Interviewer: Which surface of the target, the SH3 domain of Xenopus laevis Caskin-2, does this minibinder cover?

Designer: Its second and third helices lie across a set of strands and a neighboring loop. The structures and outcomes here are all computed, each effect coming from a comparison of predicted interfaces rather than from measurement.

Interviewer: The target sequence is: SGILKVRALKDFWNAHDPTALNIRAGDLITVLEQHPDGRWKGHIHDPQKGTDRVGFFPPSIVEVISK

The 81-residue starting design, our initial running best, is: NAGGNKSLPELLREFREAAMRVEARFERGELSAREAYAAENTAFFRIDRQARSYAEKRRINELDQRLFLRLIRLVRRAAAQ

Predicted complex (target, then binder):
Amino acid sequence: SGILKVRALKDFWNAHDPTALNIRAGDLITVLEQHPDGRWKGHIHDPQKGTDRVGFFPPSIVEVISK
Amino acid sequence: NAGGNKSLPELLREFREAAMRVEARFERGELSAREAYAAENTAFFRIDRQARSYAEKRRINELDQRLFLRLIRLVRRAAAQ
Repeated sequence: SGILKVRALKDFWNAHDPTALNIRAGDLITVLEQHPDGRWKGHIHDPQKGTDRVGFFPPSIVEVISK
Repeated sequence: NAGGNKSLPELLREFREAAMRVEARFERGELSAREAYAAENTAFFRIDRQARSYAEKRRINELDQRLFLRLIRLVRRAAAQ
């Protein structure tokens, strides 16, 4: 498999960093890139609203579901 | 700090242009999806580090949201063919 998917174990929010991905526990995140500085860039699709968001998050708060 | 004197409109224009080049290379088959995401993110950080304020970083991030979602859609369309 080539697409990394993770599930959030905790909420993550950083109002002071516009690049931060707002995450709620249970969110399914598709990992787009594992940046060398240790942050991951991910994509969340909200199926109820049909919306999409992209941003950075700490991998320490997620668990890997598939690779 | 390389390029720290560019105006915000100039930074946004450069980012859009870099992103269009990444998309074109992806559409020509020159980049895998992984390579395209990495190239676009590299452009993002190059531009973002030149921002002089939180407000400028916010504007650059707003553009990054649109550009990355556009790239994601292109990648998904290519995978469906």

The first round is Q65F. What does that mutation replace?

Designer: A glutamine on binder helix 3 that rests against target V54 and hydrogen-bonds to its backbone. Phenylalanine is disfavored by the calculation, and no reliable pose emerges. A likely reason is that the ring cannot supply that hydrogen bond.

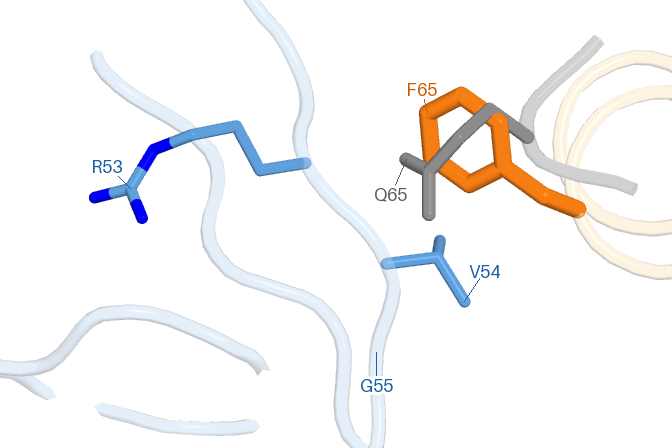
Q65F beside target R53, V54 and G55, with the old side chain gray, the new one orange and target residues blue. Only one of the repeated predictions is pictured each time, with dashes for its possible hydrogen bonds; the text goes by what most predictions agree on, which may be fewer bonds.

Interviewer: What about I72Q?

Designer: Binder I72, further along helix 3, sits against target L32 and H43. The calculation disfavors glutamine and leaves the binder's placement uncertain. A polar amide probably suits this patch less well than a branched hydrocarbon.

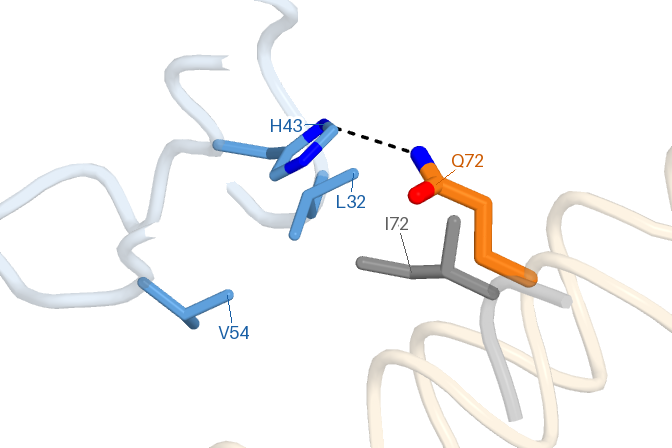
I72Q with target L32, H43 and V54.

Interviewer: And F45Y, on helix 2?

Designer: Binder F45 nestles among target H35, R39 and F56. Tyrosine is disfavored, with no dependable pose to inspect. It adds only a hydroxyl, so the site may lack room or a partner for a polar group at the ring's tip.

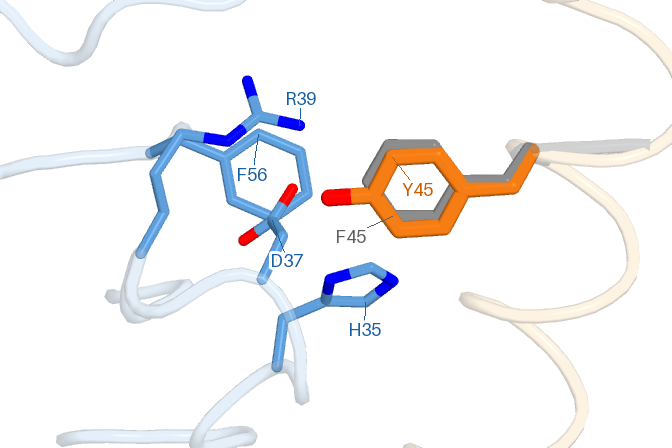
F45Y laid onto the earlier pose, with target H35, D37, R39 and F56.

Interviewer: How does F68L fare?

Designer: On helix 3, binder F68 covers target L32, K41 and V54. The calculation disfavors leucine and cannot settle on a complex. Perhaps the shorter, branched side chain fails to reach across that patch.

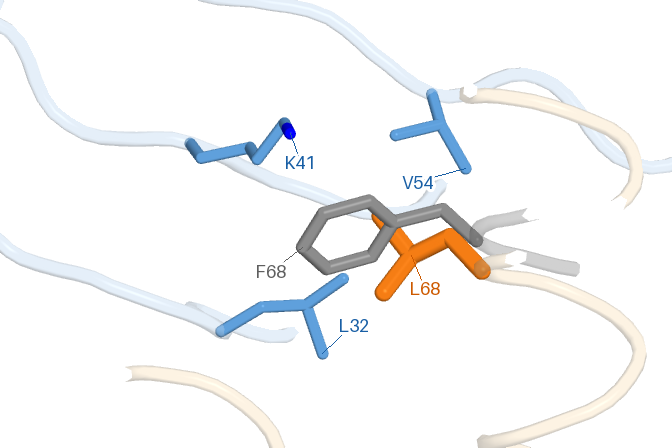
F68L with target L32, K41 and V54.

Interviewer: What happens with K57F?

Designer: Binder K57, also on helix 3, only grazes P18 in the target's loop. Phenylalanine is disfavored here, and the pose becomes uncertain. The lysine's marginal contact doesn't explain why.

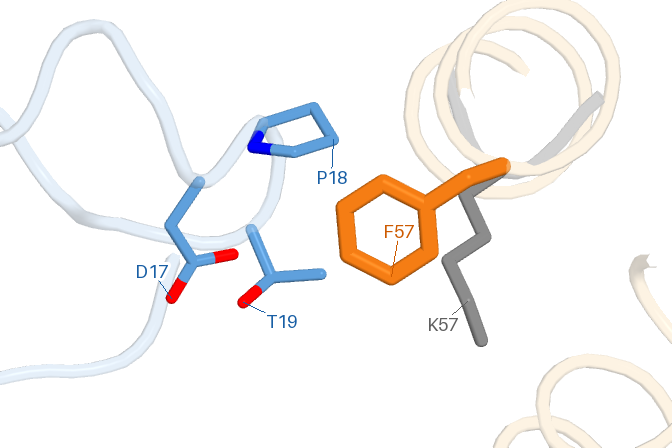
K57F laid onto the earlier pose, with target D17, P18 and T19.

Interviewer: And K57I, at the same position?

Designer: This trades the lysine brushing target P18 for a compact hydrophobic residue. It too is disfavored, without a trustworthy pose. If the position is largely exposed to water, that could count against both nonpolar replacements.

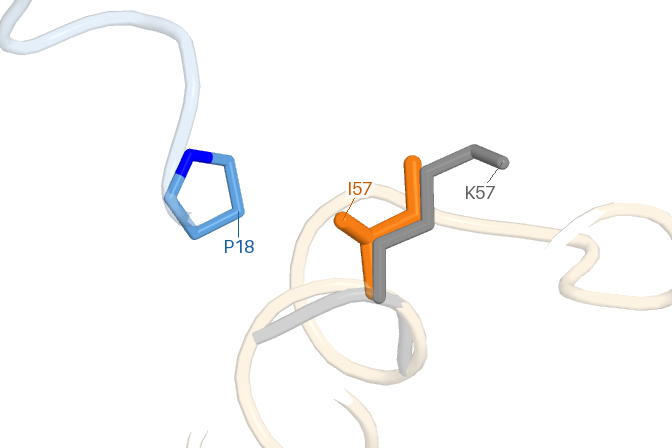
K57I laid onto the earlier pose, with target P18.

Interviewer: What does A38Q do?

Designer: Binder A38, on helix 2, makes glancing contact with target E33. The calculation disfavors glutamine and gives no clear placement. The longer side chain might crowd the interface, though the contacts don't establish that.

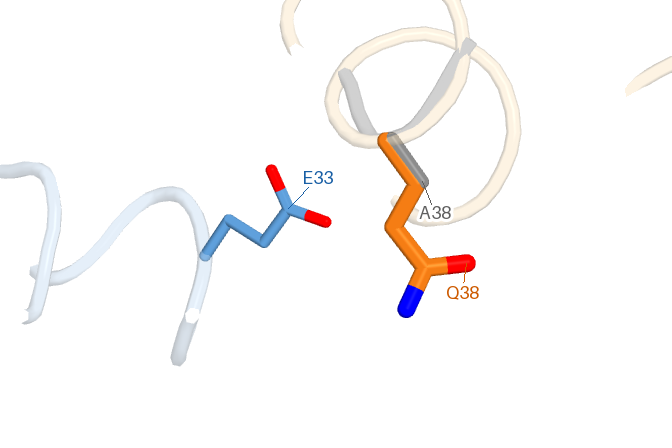
A38Q laid onto the earlier pose, with target E33.

Interviewer: The next round is F68H.

Designer: That puts a smaller, polar ring where phenylalanine meets target L32, K41 and V54. Histidine is disfavored, and the arrangement is unresolved. It plausibly makes a poor partner for the hydrocarbon portions of those residues.

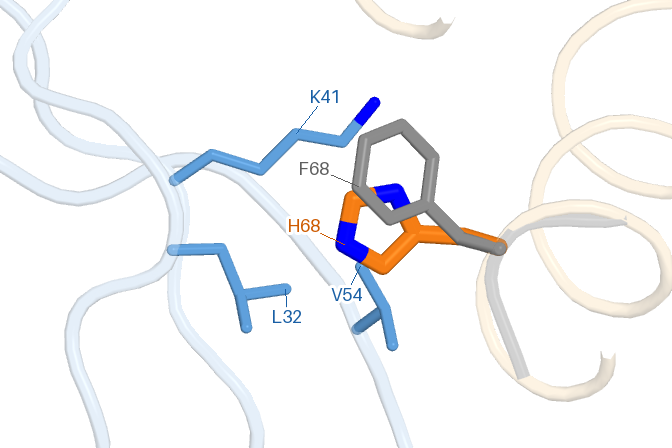
F68H laid onto the earlier pose, with target L32, K41 and V54.

Interviewer: How about Y37E?

Designer: Binder Y37 leans on target L32 from helix 2. Glutamate is disfavored by the calculation, so the starting design remains the running best. No convincing pose appears, and a carboxylate is presumably a poor substitute for an aromatic ring against leucine.

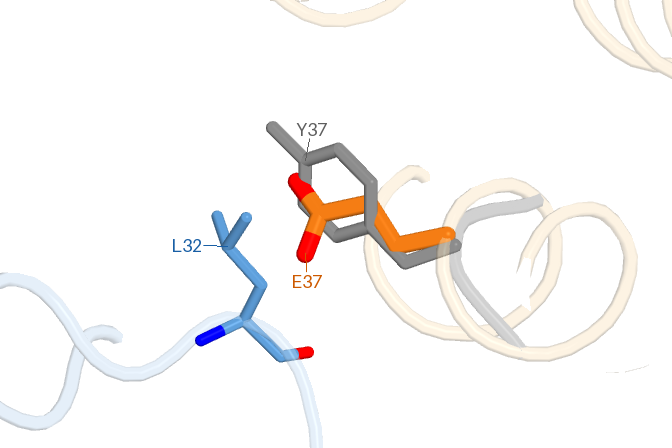
Y37E laid onto the earlier pose, with target L32.

Interviewer: What happens with D48Y?

Designer: Binder D48, on helix 2, has no consistent contact with the target. The calculation strongly favors tyrosine, and this variant becomes the running best. Y48 lies against T19 in the target's loop. The ring probably reaches surface that the short, charged aspartate leaves uncovered.

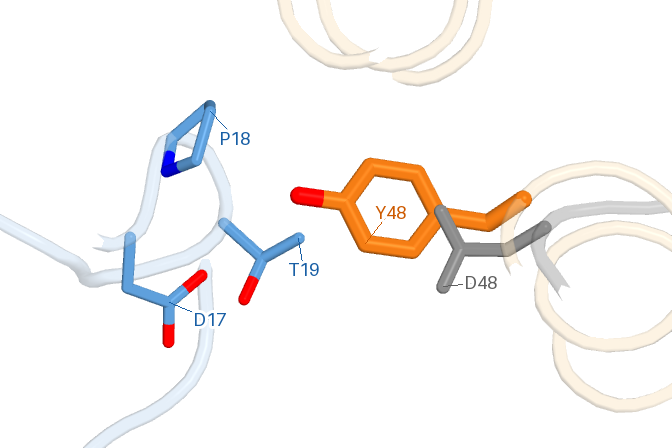
D48Y with target D17, P18 and T19.

Interviewer: With Y48 carried forward, what does I72D do?

Designer: It replaces the isoleucine touching target L32 and H43. Aspartate is strongly disfavored, and the binder has no reliable placement. As with glutamine, lost hydrophobic contact is the likely cause, here with the added cost of drawing a charge away from water.

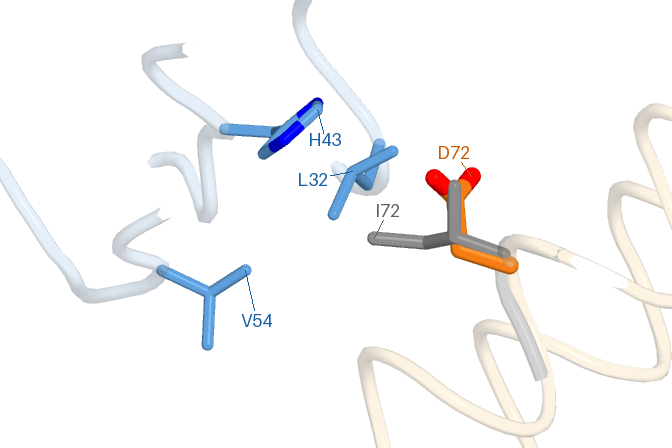
I72D laid onto the earlier pose, with target L32, H43 and V54.

Interviewer: And F68M?

Designer: In the running best, binder F68 contacts target L32 and K41. Methionine is favored by the calculation, making D48Y+F68M the running best. M68 keeps those contacts and also reaches target V54. A flexible, unbranched, nonpolar chain may follow this surface better than a ring or a branched leucine. However, the leucine and histidine variants lack Y48, so the comparison is imperfect.

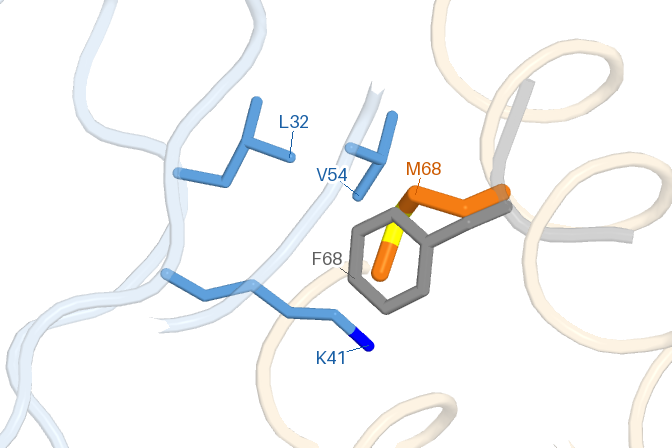
F68M with target L32, K41 and V54.

Interviewer: How does K57E fare on that background?

Designer: It reverses the charge of the lysine skimming target P18. The calculation is essentially indifferent, and the running best keeps K57. Glutamate makes similarly faint contact with that proline. Taken with the nonpolar variants, this suggests that polarity matters more here than the sign of the charge.

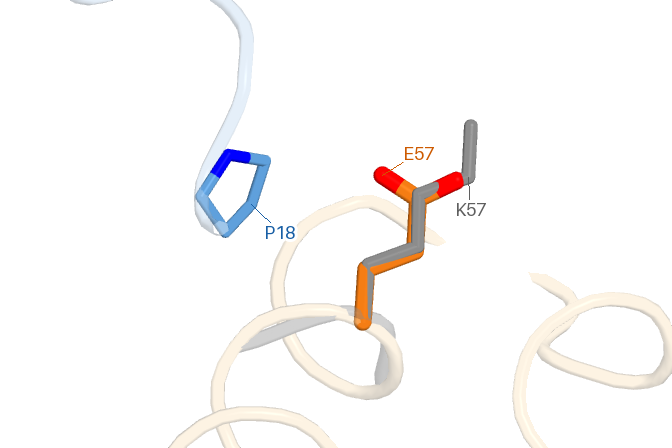
K57E with target P18.

Interviewer: What about N61D?

Designer: From helix 3, binder N61 hydrogen-bonds to the backbone of target P18 and lies against P18 and T19. Aspartate is heavily disfavored, and the pose shifts. D61 touches target T19 and F56 and forms a salt bridge with target R39. Binder N41 gains a hydrogen bond to the backbone of target L32, while binder F44 and F45 pick up target H35 and P36, respectively.

But binder F44 and Y48 both leave target T19, and binder F45 leaves target F56. Aspartate cannot donate a hydrogen bond as asparagine does, which probably releases an anchor on the loop. The new contacts apparently fail to compensate.

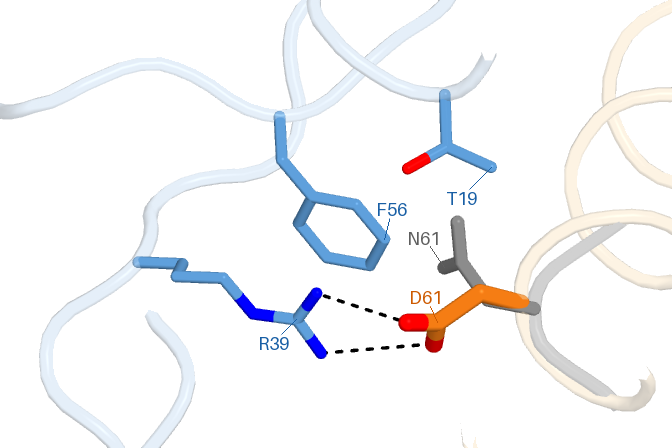
N61D with the old binder laid onto the new pose, beside target T19, R39 and F56.

Interviewer: What does N41Q change?

Designer: Binder N41, on helix 2, sits against target E33 and K41 and hydrogen-bonds to both. The calculation disfavors glutamine. Q41 still touches both but keeps the hydrogen bond only to K41. Binder E40 also loses its salt bridge with target K41, and binder L69 loses contact with target V54. The extra methylene seems to disturb a closely spaced polar network.

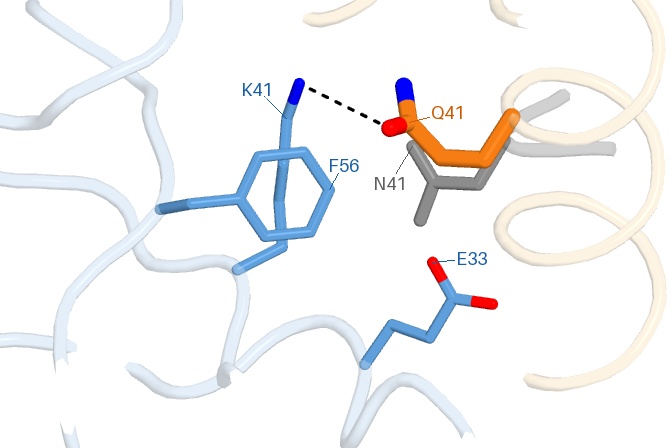
N41Q with target E33, K41 and F56.

Interviewer: And Q65L?

Designer: Binder Q65 still rests on target V54 and hydrogen-bonds to its backbone. Leucine is strongly disfavored by the calculation, with no credible pose. Since an aromatic and an aliphatic replacement both fall short, the backbone hydrogen bond looks more valuable than extra hydrophobic surface.

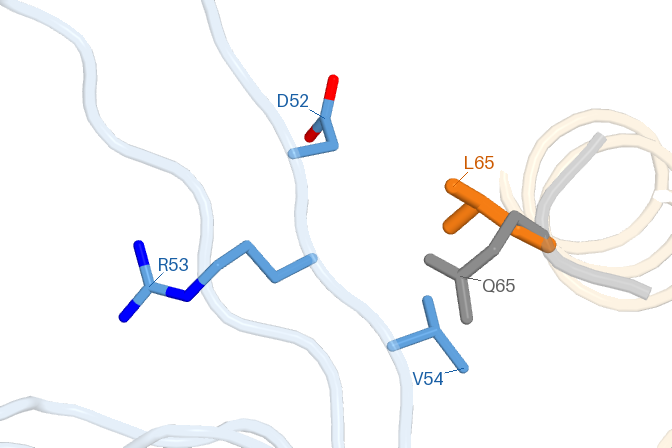
Q65L with target D52, R53 and V54.

Interviewer: Which design ranks highest overall?

Designer: D48Y+F68M, which the calculation strongly favors over the start and whose interface is predicted with confidence. Its sequence is: NAGGNKSLPELLREFREAAMRVEARFERGELSAREAYAAENTAFFRIYRQARSYAEKRRINELDQRLMLRLIRLVRRAAAQ

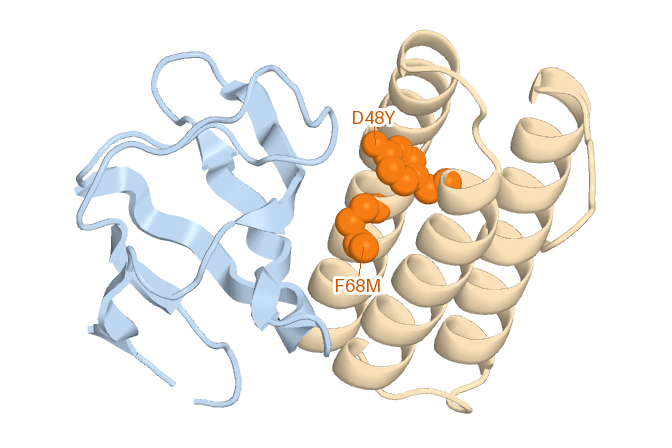
The whole final complex, with the target pale blue, the binder pale orange and the side chains of D48Y+F68M as orange spheres.

Interviewer: So what does this target want from a binder?

Designer: The predictions favor nonpolar cover over the strands around target L32 and V54, with binder Y37, a flexible methionine at 68 and a hydrophobic I72. Against target H35 and F56, they prefer phenylalanine to tyrosine at binder position 45. At the loop, the largest predicted gain comes from tyrosine at binder position 48, which joins F44 against target T19.

They also favor well-placed amides on the binder: N61 and Q65 for the backbone of target P18 and V54, and the short N41 for target E33 and K41.

The binder changes to avoid, by these predictions, are polar residues at 72, leucine or histidine at 68, acids at 37 or 61, glutamine at 38 or 41, and hydrophobic replacements at 65. Position 57 appears to accept either charge but is best kept polar.